Client: My target is a RusA family crossover junction endodeoxyribonuclease from Bacillota. The site mixes exposed aromatic rings with acidic and basic side chains, so an antibody must cover greasy surface without stranding charges.

Target: MIKFTIPFRLPSLNEYINKINRNRHAGNRFKQETEDQIIWILKGLKQRIQRPVNIKITWYEQTKRRDKDNVMSAKKFIFDALQKSGILPNDNNKYINSITEEIVYRQGDKVEVEIWEV

Starting Fv: VH: QVQLVQSGAEVKKTGSSVKVSCKASGYTSLLYLVHWVRQAPGQALEWMGHFFSYLGTTKYNDKFKGRVTLTVDRSMSTAYMELSSLRSEDTAMYYCKTQGSAGDYWGQGTMVTVSS VL: DIVMTQSPDSLAVSLGERATINCKSSQSLDLTDNGITLLTWYQQKPGQPPKLLIYWASNRASGVPDRFSGSGSGTDFTLTISSLQAEDVAVYYCQNHNFGTSTFGQGTKVEIK

Predicted structure:
Amino acid sequence: MIKFTIPFRLPSLNEYINKINRNRHAGNRFKQETEDQIIWILKGLKQRIQRPVNIKITWYEQTKRRDKDNVMSAKKFIFDALQKSGILPNDNNKYINSITEEIVYRQGDKVEVEIWEV
Amino acid sequence: QVQLVQSGAEVKKTGSSVKVSCKASGYTSLLYLVHWVRQAPGQALEWMGHFFSYLGTTKYNDKFKGRVTLTVDRSMSTAYMELSSLRSEDTAMYYCKTQGSAGDYWGQGTMVTVSS
Amino acid sequence: DIVMTQSPDSLAVSLGERATINCKSSQSLDLTDNGITLLTWYQQKPGQPPKLLIYWASNRASGVPDRFSGSGSGTDFTLTISSLQAEDVAVYYCQNHNFGTSTFGQGTKVEIK
């Protein structure tokens, strides 16, 4: 089982798209910066995914200001960071069996990720 | 070749303000999360605060809250720390630093001397 | 805030001998069950900015010699220099490297005996 916490709130895909629409280079930088902080957290993890896995993401939101689908859109940054870190192989369809998501309010701003083999 | 280059040494009077700059070169994502750390002569490192550039948010050490302002100018690739209402105990070396997957980078330091 | 306490404050060690520095946090620095622990170690030589040695309690940063190792979890951490070299004379700091507020230990000065 792989389990890690991102101890801050992640931006939404809408924030990323808005930056791309204003300036493609600014959008690409925003994505790289977001992923860089996740990759930094992941550098201590030594496990690699070698078989199909189930993934659970728990989104902690201090407030209810953001729509649930916008909050959950940030999983793209998490998966891209897992791939860049070498933890998740580049073939997502082969290795990701299921994704389960939950939002928890008023218990901080963070993201918890749990990954286990089928 | 990632570098953080800070502005030169400053001599200030008590009650004034100082603004230290920290210019990044080589890797454009360095200013994503910028920390400021100071060190009085012969003393331990002291964390002052950080700036998350994409969220536009800051976190300050409560000791400095109200006197420290952290900003980033992404067009100039430069982070700034402004410390107001200077006191003699603010005499210290001030460092900017980043962290990220590419490594941990520190500026060379800016000596700020505060005298009456 | 999390208080970081180092011991000893100073340490004199003969060349080639083992140096051991301890750091204790007032609260657990464990971020996950999977051993990510938000503790870093820095080396600071006179007149220089600090240099990262160890991240996440036990991982050597790029370019750091094998004689440096970090261990521990929860609230108790150790930096070990297995065979002290002349260039290792420095002040060593532990830091809780959390993404909210952060604190440093008071430092440990390592000298040649």
């Amino acid at each position: 089982m792989i389990k890690f916490t991102i101890p801050f709130r992640l931006p939404s895909l809408n924030e990323y798209i808005n930056k791309i629409n204003r300036n493609r280079h600014a959008g690409n930088r925003f994505k790289q910066e977001t992923e860089d902080q996740i990759i930094w957290i992941l550098k201590g993890l030594k496990q690699r995914i070698q078989r199909p896995v189930n993934i659970k993401i728990t989104w902690y939101e201090q407030t209810k200001r953001r729509d649930k689908d916008n909050v959950m859109s940030a999983k793209k940054f998490i998966f891209d960071a897992l791939q860049k870190s070498g933890i998740l192989p580049n073939d997502n369809n082969k290795y990701i069996n299921s994704i389960t998501e939950e939002i928890v309010y008023r218990q901080g701003d963070k993201v918890e990720v749990e990954i286990w083999e089928v | 070749q990632v570098q953080l280059v800070q502005s030169g040494a400053e001599v200030k009077k008590t009650g004034s303000s100082v603004k230290v700059s920290c210019k990044a070169s080589g890797y454009t994502s360095l200013l994503y999360l910028v920390h400021w750390v100071r060190q009085a002569p012969g003393q331990a490192l002291e964390w002052m605060g950080h700036f998350f550039s994409y969220l536009g948010t800051t976190k300050y050490n409560d000791k400095f809250k109200g006197r420290v302002t952290l900003t980033v100018d992404r067009s100039m690739s430069t982070a700034y720390m402004e410390l107001s209402s200077l006191r003699s105990e603010d005499t210290a070396m001030y460092y900017c630093k980043t962290q990220g997957s590419a490594g941990d980078y520190w500026g060379q330091g800016t000596m700020v001397t505060v005298s009456s | 805030d999390i208080v970081m306490t180092q011991s000893p404050d100073s340490l004199a060690v003969s060349l080639g001998e083992r140096a051991t520095i301890n750091c204790k946090s007032s609260q657990s620095l464990d971020l996950t069950d999977n051993g990510i622990t938000l503790l870093t170690w820095y080396q600071q030589k006179p007149g220089q900015p600090p240099k990262l040695l160890i991240y996440w309690a036990s991982n050597r940063a790029s370019g750091v010699p094998d004689r440096f190792s970090g261990s521990g979890s929860g609230t108790d951490f150790t930096l070990t220099i297995s065979s002290l070299q002349a260039e290792d004379v420095a002040v060593y700091y532990c830091q809780n490297h959390n993404f909210g507020t952060s604190t440093f230990g008071q430092g440990t000065k390592v000298e040649i005996k």

Consultant: The structures and binding changes here all come from computation, with nothing measured at the bench. Numbering is sequential along each chain. Binder residues carry HC or LC, for heavy or light chain, and unprefixed residues are the target's. The site includes a helix bearing Glu33, Asp36, Gln37, Trp40 and Ile41, plus a strand and loop bearing Thr5, Pro7 and Phe8.

Client: Does LC Leu31 to Ile, with LC Phe99 to Ser, improve binding?

Consultant: No, predicted binding declines sharply. Originally, LC Leu31 lies against Thr5 and Pro7, while LC Phe99 covers Pro7, Phe8 and Ile41. The candidate has no reliable pose. Lost hydrophobic cover is a plausible cause, but the substitutions cannot be judged separately.

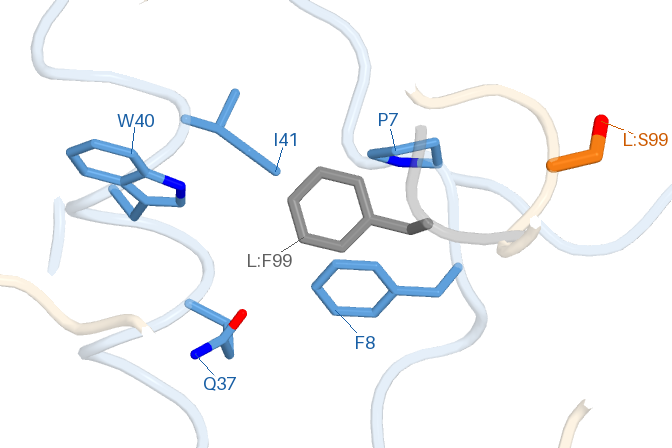
LC Phe99 to Ser, overlaid on the earlier pose near Pro7, Phe8 and Ile41, with the old side chain gray, the new one orange and target residues blue. Here and below, any dashes link polar atoms that lie close in one sampled model; some don't hold up in repeat predictions, and the text doesn't count them.

Client: Does LC Leu31 to Arg alone hold the target more firmly?

Consultant: No, far less firmly in the prediction, and no trustworthy placement emerges. Leucine offers packing and a backbone hydrogen bond to Thr5. I infer that a charged group suits the nonpolar surface around Pro7 poorly.

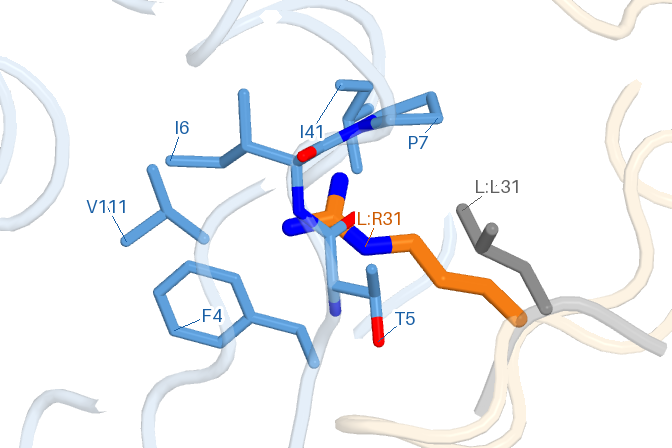
LC Leu31 to Arg, overlaid on the earlier pose near Thr5, Pro7 and Ile41.

Client: How does HC Leu33 to Ile compare with the incumbent?

Consultant: It matches closely in predicted affinity, so the starting design stays. Either isomer rests against Gln37 from CDR-H1, and LC Ile36 picks up Gly44. Similar size and greasiness apparently suffice.

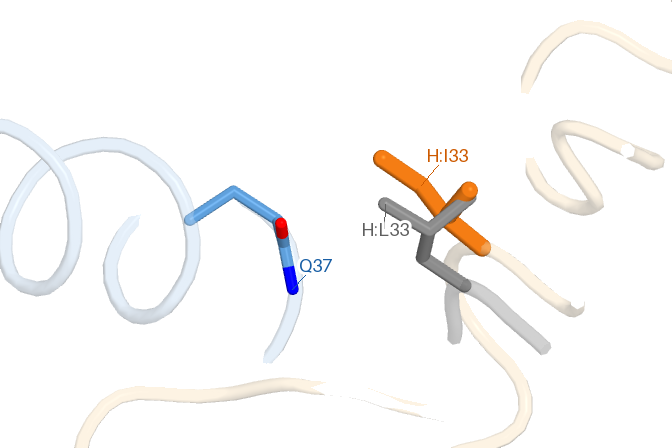
HC Leu33 to Ile beside Gln37.

Client: Evaluate LC Asp33 to Gln together with LC Tyr55 to Asp.

Consultant: Predicted affinity decreases. The first substitution gives up a salt bridge to Lys3. The second replaces a framework ring lying against Trp40 and Lys43 with an acid that finds no lasting partner. LC Trp56 also loses its hydrogen bond to the Trp40 backbone, and some new packing nearby seems not to compensate.

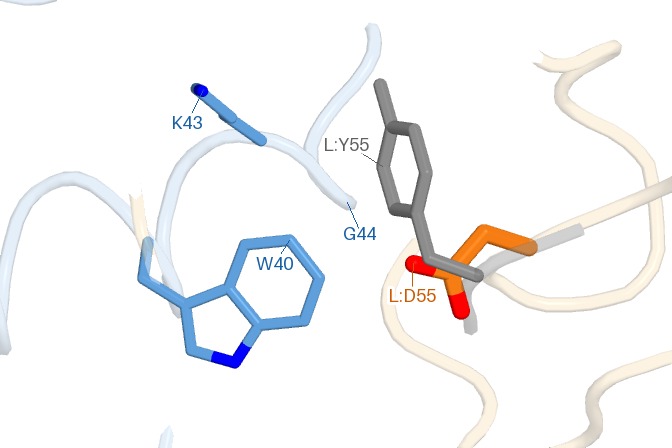
LC Tyr55 to Asp near Trp40, Lys43 and Gly44.

Client: Is binding improved by HC Ser101 to His?

Consultant: No, it is predicted to decline. This CDR-H3 serine touches Ile39 and hydrogen-bonds to Asp36 and Lys43. The histidine version cannot be placed with confidence; its ring may be too bulky so near the helix.

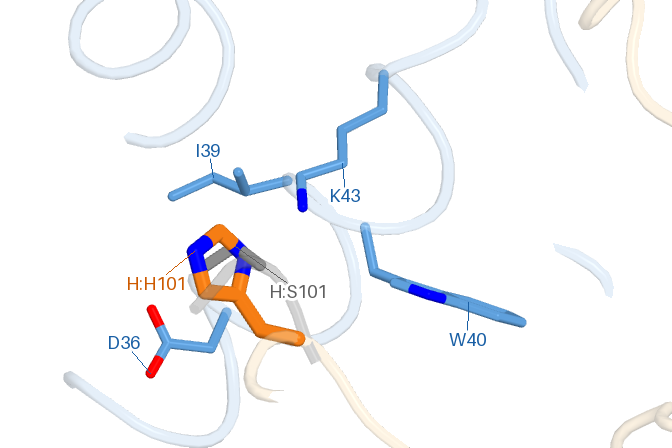
HC Ser101 to His near Asp36, Ile39, Trp40 and Lys43.

Client: Does HC Leu33 to Lys give a firmer hold?

Consultant: No, the computed hold is much weaker. Leucine's contact with Gln37 gives way to an uncertain pose. Since isoleucine is tolerated here, the likely difficulty is burying a charge.

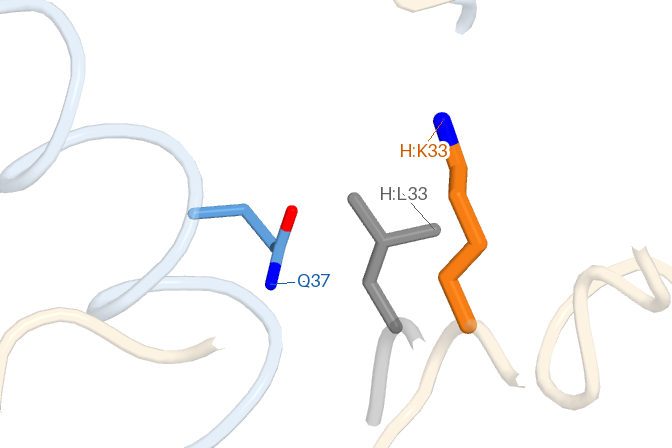
HC Leu33 to Lys beside Gln37.

Client: How does HC Thr28 to Asp, plus HC Ser29 to Gln, compare?

Consultant: It is about level in modelled affinity and is not kept. HC position 28 only grazes the target either way. HC position 29 loosens its contact with Glu33, while HC Tyr32 gains a hydrogen bond to Thr34, so small changes may cancel.

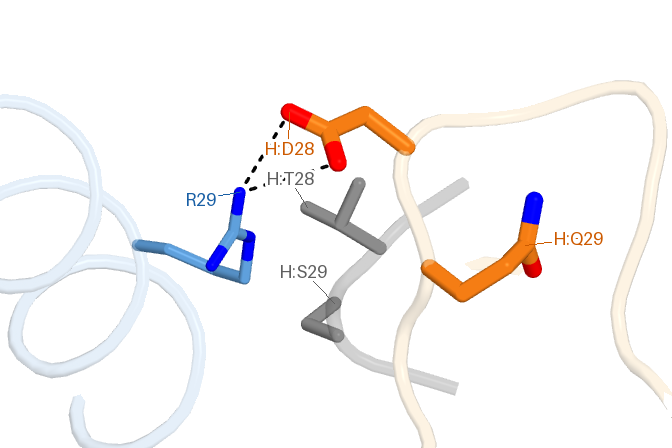
HC Thr28 to Asp and HC Ser29 to Gln near Arg29, with the old binder overlaid on the new pose.

Client: What is the effect of LC Tyr55 to Leu with LC Phe99 to Glu?

Consultant: Expected affinity drops steeply, and there is no dependable pose. One ring leaves Trp40 and Lys43, and another leaves Pro7, Phe8 and Ile41. A carboxylate in that greasy patch is probably costly, though either substitution could be responsible.

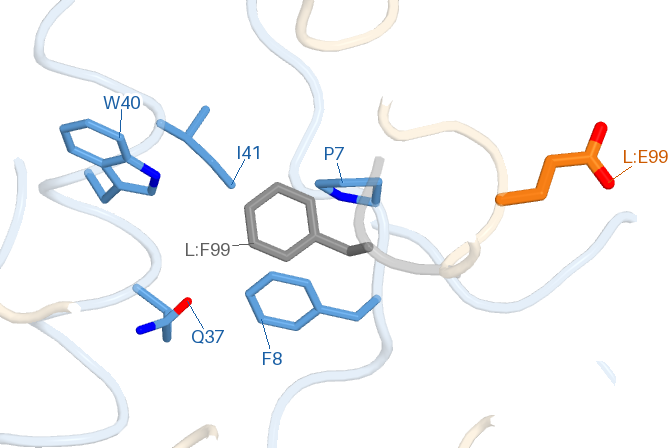
LC Phe99 to Glu, overlaid on the earlier pose near Pro7, Phe8 and Ile41.

Client: Does HC Tyr32 to Leu, with LC Thr32 to Lys, improve binding?

Consultant: No, predicted binding is on a par, and the incumbent stays. The leucine preserves tyrosine's packing against Glu33 and Gln37, whereas the lysine abandons threonine's contacts with Phe4 and Thr5. Elsewhere, HC Leu55 reaches Arg9, and HC Ser101 trades its hydrogen bonds to Asp36 for packing.

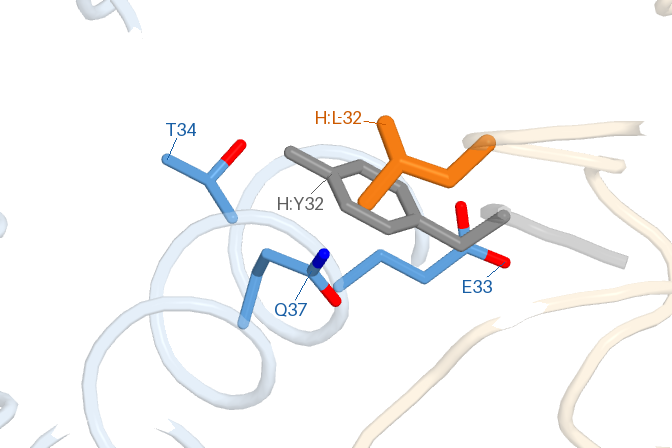
HC Tyr32 to Leu near Glu33, Thr34 and Gln37.

Client: Is the target held more firmly with HC Leu31 to Tyr and LC Leu31 to Trp?

Consultant: Yes, more firmly by prediction, and this candidate becomes the incumbent. HC Leu31 has no stable contact, but HC Tyr31 lies against Lys19 and Phe30 and makes a backbone hydrogen bond to Glu33. HC Thr28 and HC Ser29 also bond to Glu33, which loses its salt bridge with HC Arg74. LC Trp31 still covers Thr5 and Pro7, without leucine's backbone bond. Larger rings plausibly cover more surface, but neither earns the credit alone.

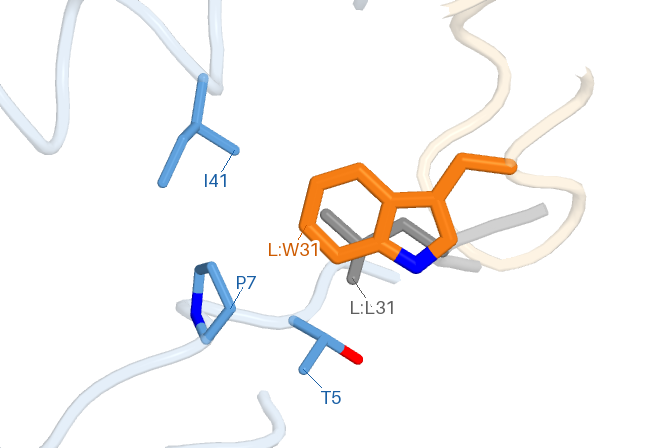
LC Leu31 to Trp near Thr5, Pro7 and Ile41.

Client: How does HC Gly100 to Ile compare with this incumbent?

Consultant: It falls far short in predicted affinity. Glycine only brushes Asp36 and Trp40, isoleucine only brushes Gln37 and Trp40, and LC Phe99 loses Phe8. Those contacts hardly explain so large a drop; perhaps CDR-H3 needs glycine's backbone freedom.

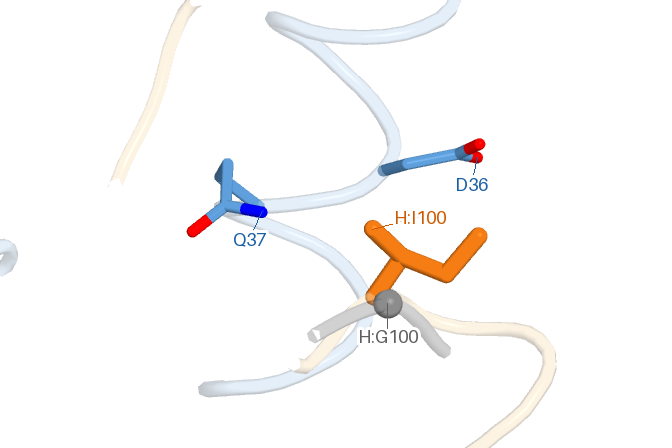
HC Gly100 to Ile near Asp36 and Gln37.

Client: Evaluate HC Tyr31 to Ile.

Consultant: Computed affinity decreases. Isoleucine keeps Phe30 and the backbone bond to Glu33, and adds packing on that glutamate, but misses Lys19. That lysine now has the like-charged HC Arg74 nearby. Tyrosine's longer reach appears to matter.

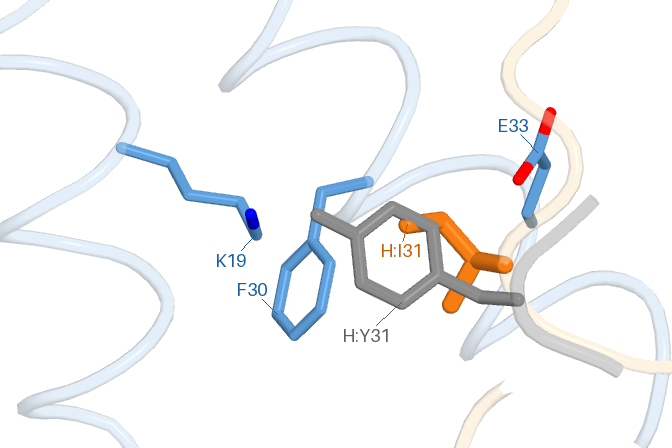
HC Tyr31 to Ile near Lys19, Phe30 and Glu33.

Client: Does HC Ser101 to Gly improve binding?

Consultant: Yes, predicted binding improves, and the substitution is carried forward. Serine's side-chain bond to Asp36 and its contact with Ile39 go, but the backbone bonds to Asp36 and Lys43 remain, joined by a main-chain to main-chain bond with Asp36. LC Trp56 gains Gly44, and LC His97 gains Trp40. Taken with the histidine result, this suggests that less bulk lets the loop settle against the helix.

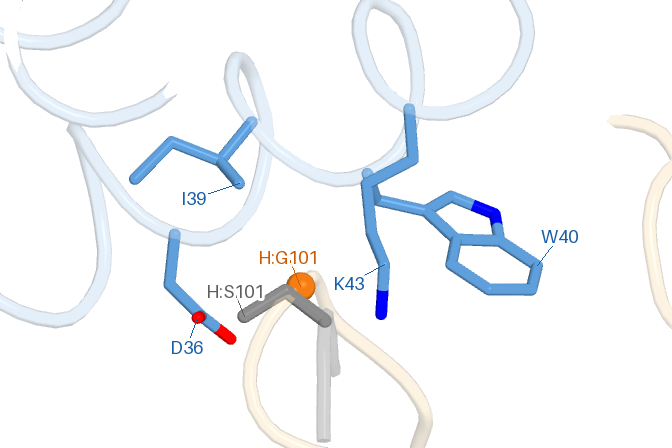
HC Ser101 to Gly near Asp36, Ile39, Trp40 and Lys43.

Client: Do HC Phe52 to Arg and HC Ser53 to Ala tighten the hold?

Consultant: No, the modelled hold is weaker. In CDR-H2, the phenylalanine rests on Phe8, which arginine scarcely reaches, and HC position 53 has no regular partner either way. HC Tyr31 also loses a hydrogen bond to Lys19. Lost aromatic packing is my guess, though it is not isolated.

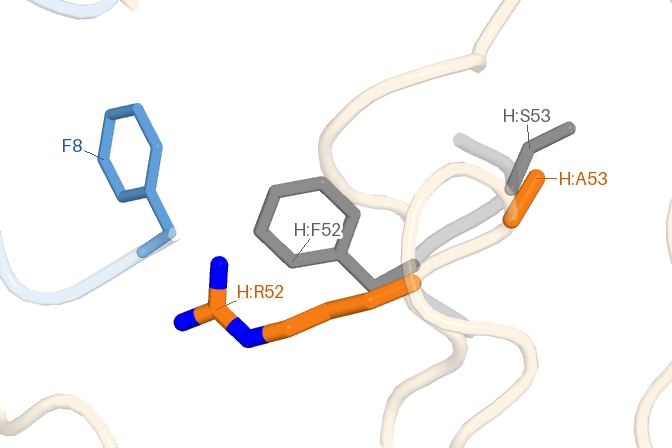
HC Phe52 to Arg and HC Ser53 to Ala, with Phe8.

Client: How does HC Ser53 to Ala compare when paired with HC Gln99 to His?

Consultant: It falls far below the incumbent in predicted affinity, with no credible pose. HC Gln99 lies against Trp40 and makes a backbone hydrogen bond to Gln37, whereas HC Ser53 has no persistent contact. That points toward the histidine, but neither substitution appears alone.

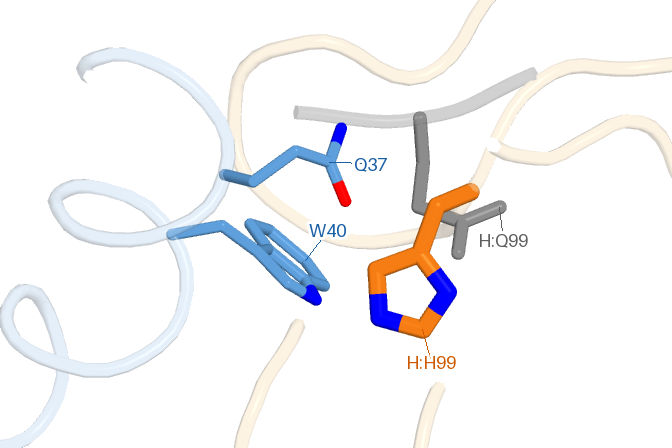
HC Gln99 to His, overlaid on the earlier pose near Gln37 and Trp40.

Client: What is the effect of HC Ser29 to Lys with HC Ala102 to His?

Consultant: Expected affinity decreases. Serine's hydrogen bond to Arg29 is replaced by a lysine pressed against that same positive residue. The histidine keeps alanine's backbone bond to Asp36 and adds packing and another bond there. Repulsion may outweigh those gains, although histidine's bulk could also contribute.

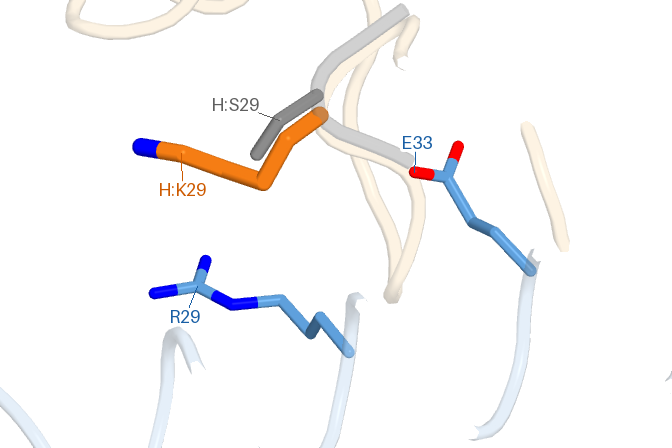
HC Ser29 to Lys near Arg29 and Glu33.

Client: Which design is best overall?

Consultant: The one combining HC Leu31 to Tyr, LC Leu31 to Trp and HC Ser101 to Gly. Its predicted binding is far better than the start's, with moderate confidence in the interface.

Final Fv: VH: QVQLVQSGAEVKKTGSSVKVSCKASGYTSLYYLVHWVRQAPGQALEWMGHFFSYLGTTKYNDKFKGRVTLTVDRSMSTAYMELSSLRSEDTAMYYCKTQGGAGDYWGQGTMVTVSS VL: DIVMTQSPDSLAVSLGERATINCKSSQSLDWTDNGITLLTWYQQKPGQPPKLLIYWASNRASGVPDRFSGSGSGTDFTLTISSLQAEDVAVYYCQNHNFGTSTFGQGTKVEIK

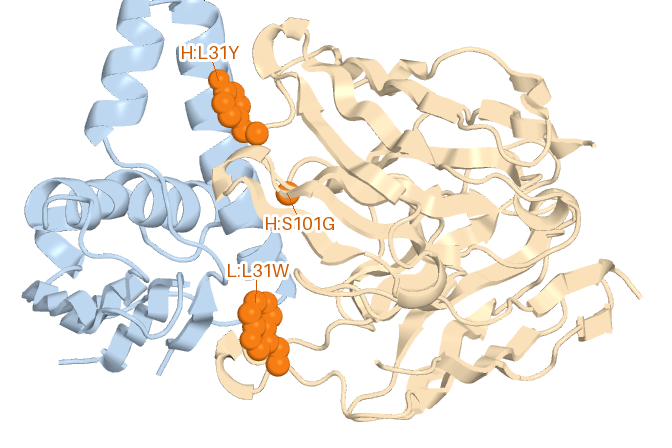
The final complex, with the target pale blue, the binder pale orange and side chains that differ from the start as orange spheres.

Client: So what does this target want from a binder?

Consultant: The predictions favor aromatic cover for its nonpolar patches: LC Trp31 and LC Phe99 around Pro7 and Ile41, HC Phe52 on Phe8, LC Tyr55 and LC Trp56 on Trp40, and HC Tyr31 spanning Phe30 and Lys19. Much of that evidence comes from paired substitutions or contacts alone.

Along the helix, they favor hydrogen bonds from CDR-H1 to Glu33 and from the CDR-H3 backbone to Asp36, Gln37 and Lys43, with HC Gln99 followed by two glycines. LC Asp33 supplies a countercharge for Lys3, and HC position 33 accepts leucine or isoleucine.

They argue against bulk at HC positions 100 and 101, and against positive charge at LC position 31 or HC position 33. Less certainly, they also disfavor stripping the rings from Phe8 and Trp40, or placing a lysine beside Arg29.